# Fitting a helical minibinder to a rhodanese-like domain

A site assembled from helices and loops presents hydrocarbon, charged groups and backbone side by side, and a binder must compensate for the water it displaces from each. That was the problem posed to a 69-residue minibinder by a rhodanese-like domain-containing protein from Silanimonas. Nothing here was measured; structures and outcomes alike were computed.

Target sequence: MLAMLRSLLAGPSASASVDEALAMMASGAILVDVRESSEWRAGHALGAVHVPLGDLQGQGLRTLESKGVKAGTGDIVLLICHSGMRSGLACQTLAGDAPFKAINVKGGMIAWQRAGLAMAGAR

Starting binder: MEELAEELERAMREMLEKYNLSRRERRFILRLIRAVREARRQGKDEKYYESLKKTYEIFKPHLEEEARQ

Folding the sequences together gives this model.
Amino acid sequence: MLAMLRSLLAGPSASASVDEALAMMASGAILVDVRESSEWRAGHALGAVHVPLGDLQGQGLRTLESKGVKAGTGDIVLLICHSGMRSGLACQTLAGDAPFKAINVKGGMIAWQRAGLAMAGAR
Amino acid sequence: MEELAEELERAMREMLEKYNLSRRERRFILRLIRAVREARRQGKDEKYYESLKKTYEIFKPHLEEEARQ
């Protein structure tokens, strides 16, 4: 387990920088993009699974499973949106119900793109 | 560009062979390799390859550290 991941699990923080998120993905964390379909189609983080915030708020954990997100106790699910606001709400929506640790990606896709990290989707 | 893509893919394949990576770590590296191959097929520009390289370089030290333990 990466030292960065241990620090996040031990601390009160429910958020991660894009670099921390990438390290957690290398250790098996699942990245979920909670933006709308039009935003997703315009380009998204490499390796992300698309689950719009409204679907999470309406259907909860079932939506994650239907999209192929299989995460249980001891697993980490990273949530990303444009700026970090919607994904912060998604983390709150999952708190108390999810068997996994939900972690917000600080700065969202703005931070991801500013860091020059890999994109998938449109073009 | 072809040289950059080939060099990057080779480096990632050597990582898979050199280290005893976990199933999840291996899956992530294979995903990056597929992204390089797809980029070659689609004719992506140098900036796109640099983004893939940057992503790999962020993970590389973490993977090396895990494998040594």

Each trial mutated the incumbent, the best binder so far. The first incumbent, the starting design, could not be placed reliably on the target.

## 1. p.Leu52Gly

Carrying p.Leu52Gly, the design was predicted to bind more weakly than the incumbent. Neither had a dependable pose. Glycine removed an apolar side chain and may also have loosened the binder's helix 3.

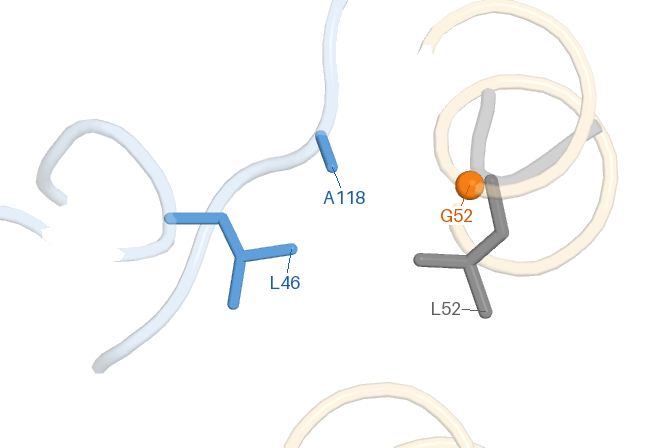
The p.Leu52Gly site, with the old side chain in gray, the new residue in orange and target Leu46 and Ala118 in blue. In every panel, a dashed line is a polar contact in that particular model; the text goes by what most predictions agree on, which may be fewer bonds.

## 2. p.Thr55Trp

Introduced into this binder, p.Thr55Trp was a predicted setback for binding. A bulky indole replaced a small polar group on helix 3, but no trustworthy contacts emerged to explain the loss.

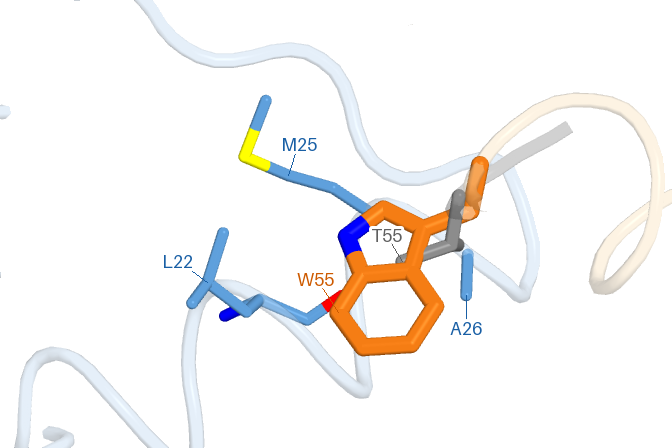
Mutation p.Thr55Trp near target Leu22, Met25 and Ala26, with the old binder overlaid on the new pose.

## 3. p.His62Leu

In this binder, p.His62Leu reduced modelled binding. Helix 3 gave up an imidazole capable of hydrogen bonding, though with the placement unresolved, no lost partner could be identified.

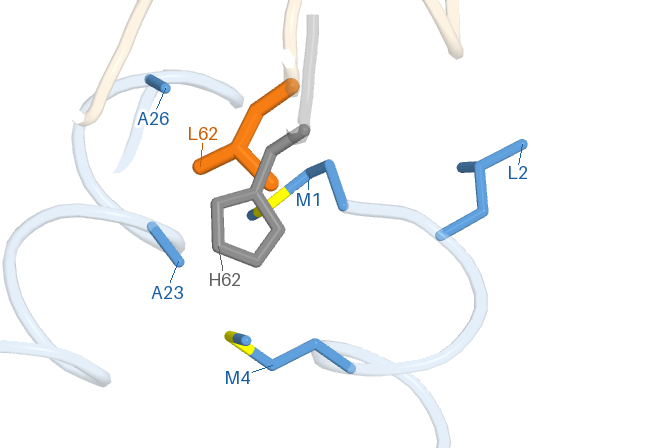
Mutation p.His62Leu with target Met1, Leu2, Met4, Ala23 and Ala26.

## 4. p.Arg24His + p.Glu25Leu + p.Phe59Trp

With p.Arg24His + p.Glu25Leu + p.Phe59Trp, the design was expected to bind much like the incumbent, which stayed. Helix 2 shed opposite charges and helix 3 gained a larger aromatic group, yet the pose remained uncertain.

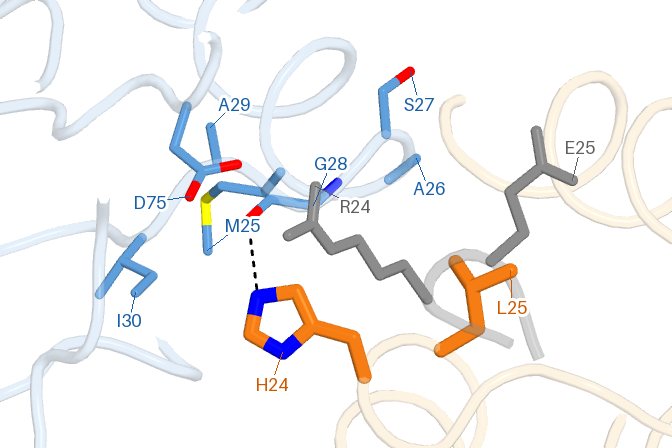
Mutations p.Arg24His + p.Glu25Leu with target Met25 through Ile30 and Asp75.

## 5. p.Lys44Arg

The mutation p.Lys44Arg was computed to be neutral for binding and was not kept. It preserved the positive charge of a binder loop and left the docking unsettled.

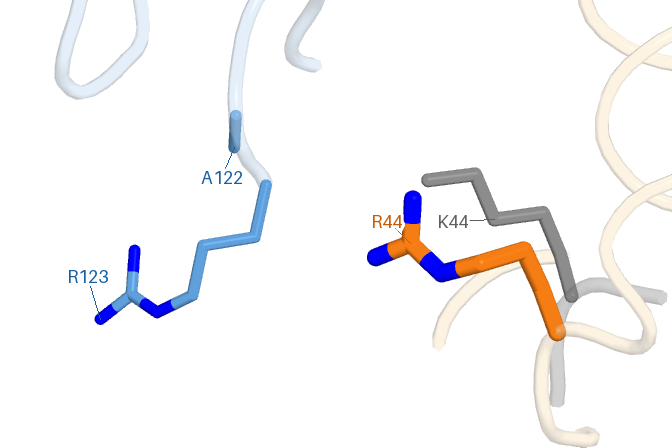
Mutation p.Lys44Arg beside target Ala122 and Arg123.

## 6. p.Glu25Gln + p.Lys44Asp + p.Thr55Val

Together, p.Glu25Gln + p.Lys44Asp + p.Thr55Val lowered predicted binding. They neutralized an acid on helix 2, reversed the loop charge and removed a hydroxyl from helix 3. No reliable pose resulted, and their effects could not be separated.

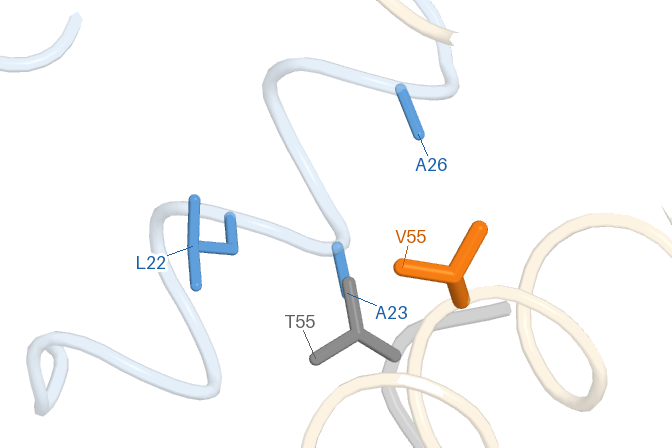
Mutation p.Thr55Val near target Leu22, Ala23 and Ala26, with the old binder overlaid on the new pose.

## 7. p.Ala35Lys

Bearing p.Ala35Lys, the design was modelled as a weaker binder than the incumbent. A long cationic chain replaced a methyl group on helix 2, and where it lay against the target was unclear.

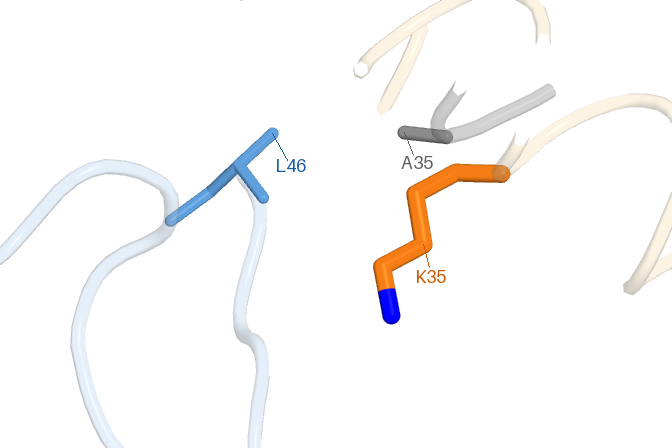
Mutation p.Ala35Lys beside target Leu46.

## 8. p.Thr55Ile

Introducing p.Thr55Ile set predicted binding back. Isoleucine kept threonine's branching next to the backbone while adding hydrocarbon. The pose was still doubtful, but hydrophobicity alone apparently did not suffice here.

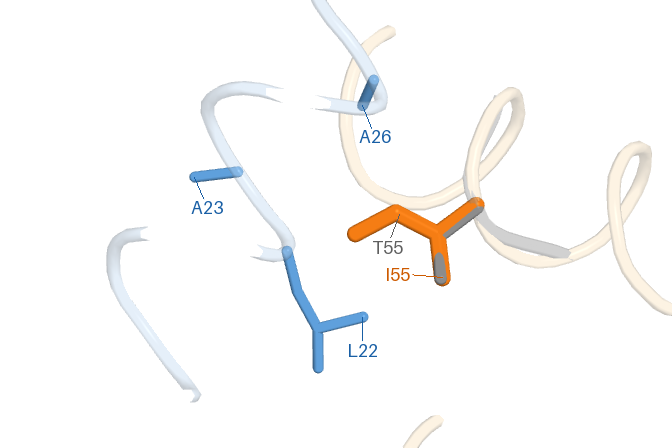
Mutation p.Thr55Ile near target Leu22, Ala23 and Ala26, with the old binder overlaid on the new pose.

## 9. p.Ala35Met

In this binder, p.Ala35Met weakened computed binding, again without a credible pose. Since both lysine and uncharged methionine fared worse than alanine, size may have been the difficulty.

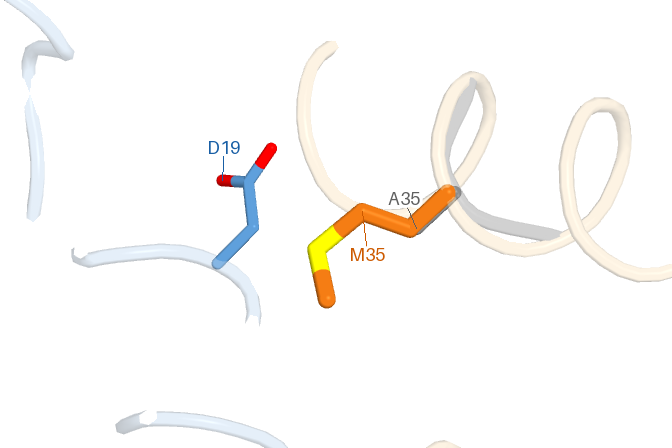
Mutation p.Ala35Met near target Asp19, with the old binder overlaid on the new pose.

## 10. p.Ser51Asn

Carrying p.Ser51Asn, the design was expected to bind less well than the incumbent. A larger amide replaced a hydroxyl on helix 3; the docking was too uncertain to supply a reason.

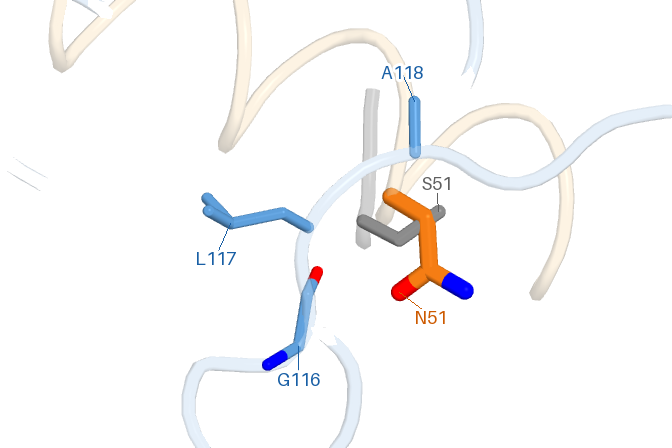
Mutation p.Ser51Asn with target Gly116, Leu117 and Ala118.

## 11. p.Arg24Lys + p.Phe28Leu + p.His62Trp

The combination p.Arg24Lys + p.Phe28Leu + p.His62Trp was a setback for modelled binding. Helix 2 exchanged one cation for another and lost an aromatic ring, while helix 3 acquired an indole. No firm contacts singled out a cause, and the starting design remained the incumbent.

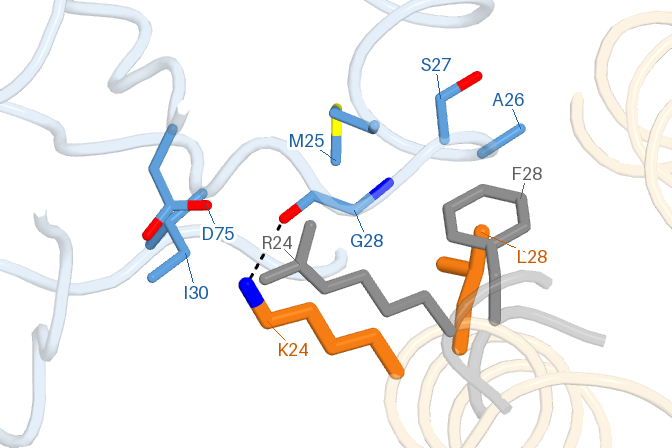
Mutations p.Arg24Lys + p.Phe28Leu with target Met25 through Gly28, Ile30 and Asp75.

## 12. p.Glu25Ser

In this binder, p.Glu25Ser boosted predicted binding and was carried forward. The complex now took a defined pose, in which Ser25 on binder helix 2 hydrogen-bonded to the backbone of target Ala26.

A short hydroxyl side chain plausibly allowed a close approach to the end of that target helix, where glutamate would be costly to strip of water. Charge removal may not have been the whole explanation, since leucine and glutamine had brought no gain, although both came with other mutations.

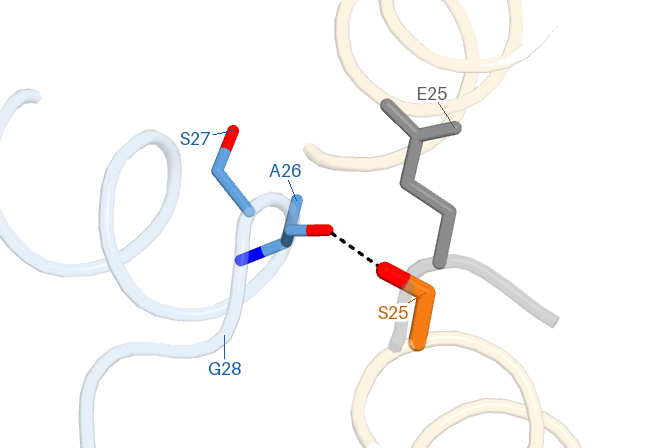
Mutation p.Glu25Ser with target Ala26, Ser27 and Gly28.

## 13. p.Thr55Met

With p.Thr55Met, the design was predicted to bind far more strongly than the incumbent, and replaced it. Binder Thr55 had rested against target Ala118 and hydrogen-bonded to its backbone. Met55 gave up that bond but kept the packing, extending it to target Leu22, Leu46, Trp112 and Leu117.

Elsewhere, binder Phe28 gained contact with target Ala26, and binder Ser51 with target Leu117 and Ala118. Binder Arg24 lost its hydrogen bond to the backbone of target Lys70, and binder Arg31 left target Leu46 and Gly47.

The flexible, unbranched methionine probably reached into this hydrophobic cluster in a way that rigid tryptophan and branched valine or isoleucine could not. Those residues, however, had been tried before Ser25 was present, so the comparison was imperfect.

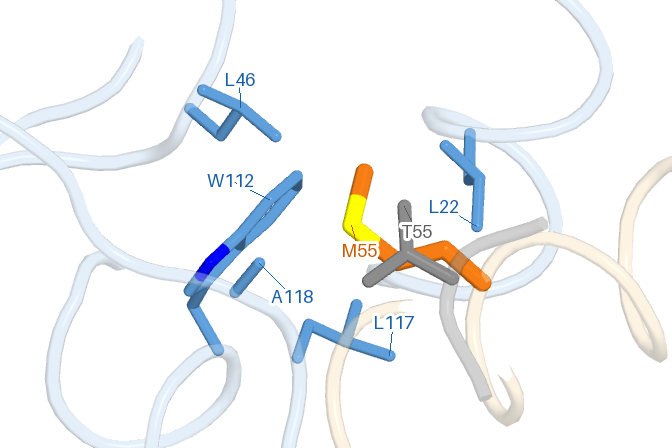
Mutation p.Thr55Met with target Leu22, Leu46, Trp112, Leu117 and Ala118.

## 14. p.Met12Leu + p.Arg24Lys + p.Leu30Tyr

Introduced together, p.Met12Leu + p.Arg24Lys + p.Leu30Tyr were an improvement for computed binding, and all were kept. Binder Lys24, like the arginine before it, lay against target Gly28 and formed a salt bridge with target Asp75. Binder positions 12, on helix 1, and 30, on helix 2, had no persistent target contact before or after. The contacts thus left the gain unexplained, and no single mutation could be credited.

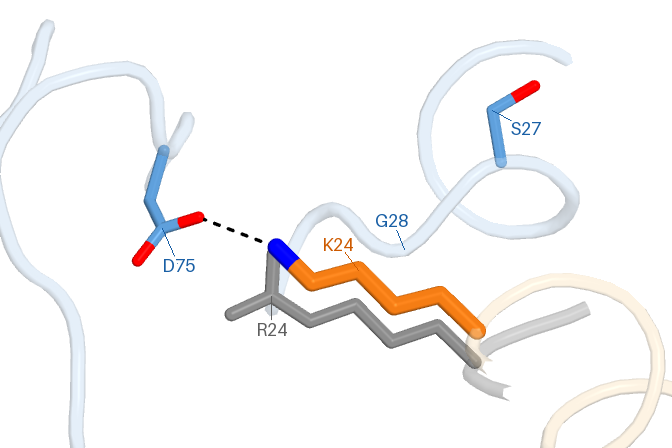
Mutation p.Arg24Lys with target Ser27, Gly28 and Asp75.

## 15. p.Phe28Leu

In this binder, p.Phe28Leu sharply reduced predicted binding. The phenyl ring on helix 2 had covered target Met25 and Ala26, whereas leucine reached only Ala26. Binder Met55 also lost contact with target Leu22, binder Ile58 parted from target Asp19, and binder Glu66 lost its hydrogen bond to target Ser27.

A new hydrogen bond from binder Lys54 to the backbone of target Ala115 did not compensate. The broad, flat ring seemed to help seat helix 3 as well as supply packing of its own.

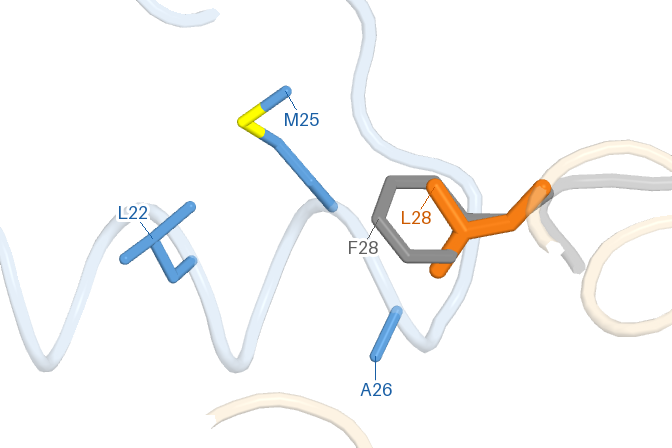
Mutation p.Phe28Leu with target Leu22, Met25 and Ala26.

## 16. p.Phe28Leu + p.Met55Leu + p.Ile58Met

Carrying p.Phe28Leu + p.Met55Leu + p.Ile58Met, the design was modelled as a far weaker binder than the incumbent and no longer docked reliably. Previously, binder Phe28 had covered target Met25 and Ala26, Met55 had occupied the hydrophobic cluster, and binder Ile58 had met target Asp19 and Leu22.

Every replacement was apolar, which suggested that shape mattered. Because p.Phe28Leu alone had been very damaging, the share of the other mutations was unknown.

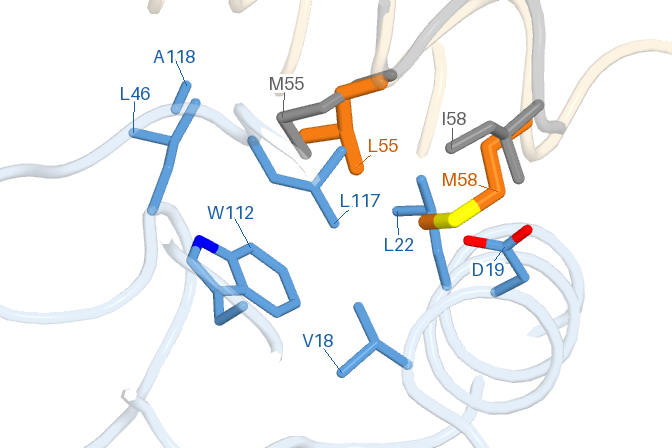
Mutations p.Met55Leu + p.Ile58Met overlaid on the earlier design's pose, near target residues including Asp19, Leu22, Leu46, Trp112 and Leu117.

## 17. p.Glu17Arg

The mutation p.Glu17Arg was a neutral change for predicted binding, and the incumbent stood. Neither side chain on helix 1 engaged the target steadily, which probably explained why the charge reversal was tolerated.

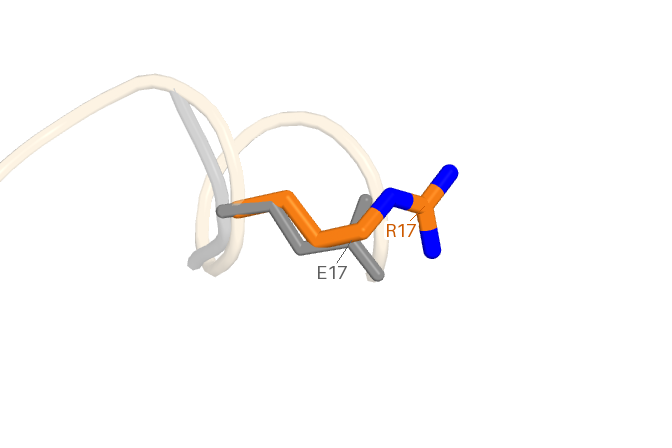
Mutation p.Glu17Arg, with no target residue near enough to draw.

## 18. p.Glu2Asp + p.Ser25Glu + p.Leu63Phe

In this binder, p.Glu2Asp + p.Ser25Glu + p.Leu63Phe reduced computed binding and were not kept. Binder Glu25 only grazed target Ala26 and Ser27, forfeiting serine's hydrogen bond to the backbone. Binder Phe63 lay against target Ala26 as leucine had, and position 2 still made no lasting contact. Binder Phe28 gained target Leu22, but binder Glu66 lost its bond to target Ser27.

The loss of serine was the likeliest cause, given trial 12, although this trial did not isolate it.

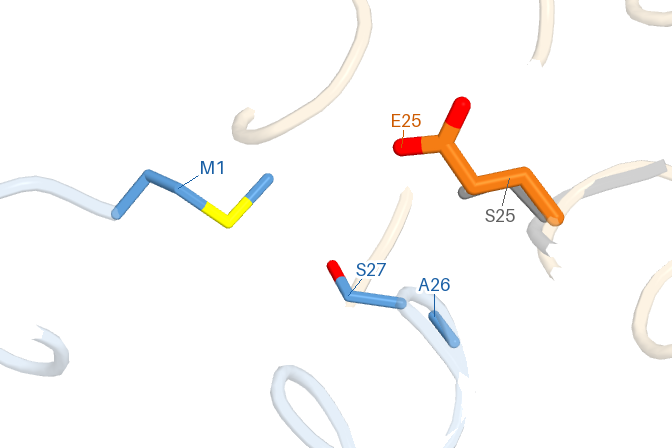
Mutation p.Ser25Glu with target Met1, Ala26 and Ser27.

## The resulting binder and the target's preferences

The best design was that of trial 14, carrying p.Met12Leu + p.Arg24Lys + p.Glu25Ser + p.Leu30Tyr + p.Thr55Met. It had a confidently modelled interface and was predicted to bind far better than the starting design.

Final binder: MEELAEELERALREMLEKYNLSRKSRRFIYRLIRAVREARRQGKDEKYYESLKKMYEIFKPHLEEEARQ

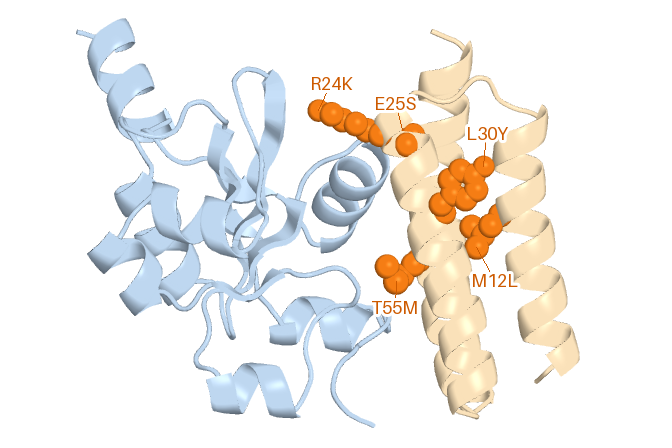
The final complex, with the target in pale blue, the binder in pale orange and side chains that differ from the start as orange spheres.

The predictions favored a largely apolar face on binder helices 2 and 3. Its best-supported features were a flexible methionine at 55 for the cluster around target Trp112, an aromatic ring at 28 over target Met25 and Ala26, and a small hydrogen-bonding residue at 25 for the backbone of target Ala26.

Binder Ala35 added packing against target Leu46, and binder Ser51, Leu52 and Lys54 lined the target loop at Leu117 and Ala118. Binder Ile58, Phe59, His62 and Leu63 followed the target helix from Asp19 to Ala26. Polar links completed the model: a cation at binder position 24 to target Asp75, binder Tyr48 to the backbone of target Met119, and binder Glu66 to target Ser27.

The predictions disfavored leucine at binder position 28 and glutamate at 25. On the weaker evidence of uncertain poses, they also argued against bulky or branched residues at 55, long side chains at 35, asparagine at 51, glycine at 52 and leucine at 62.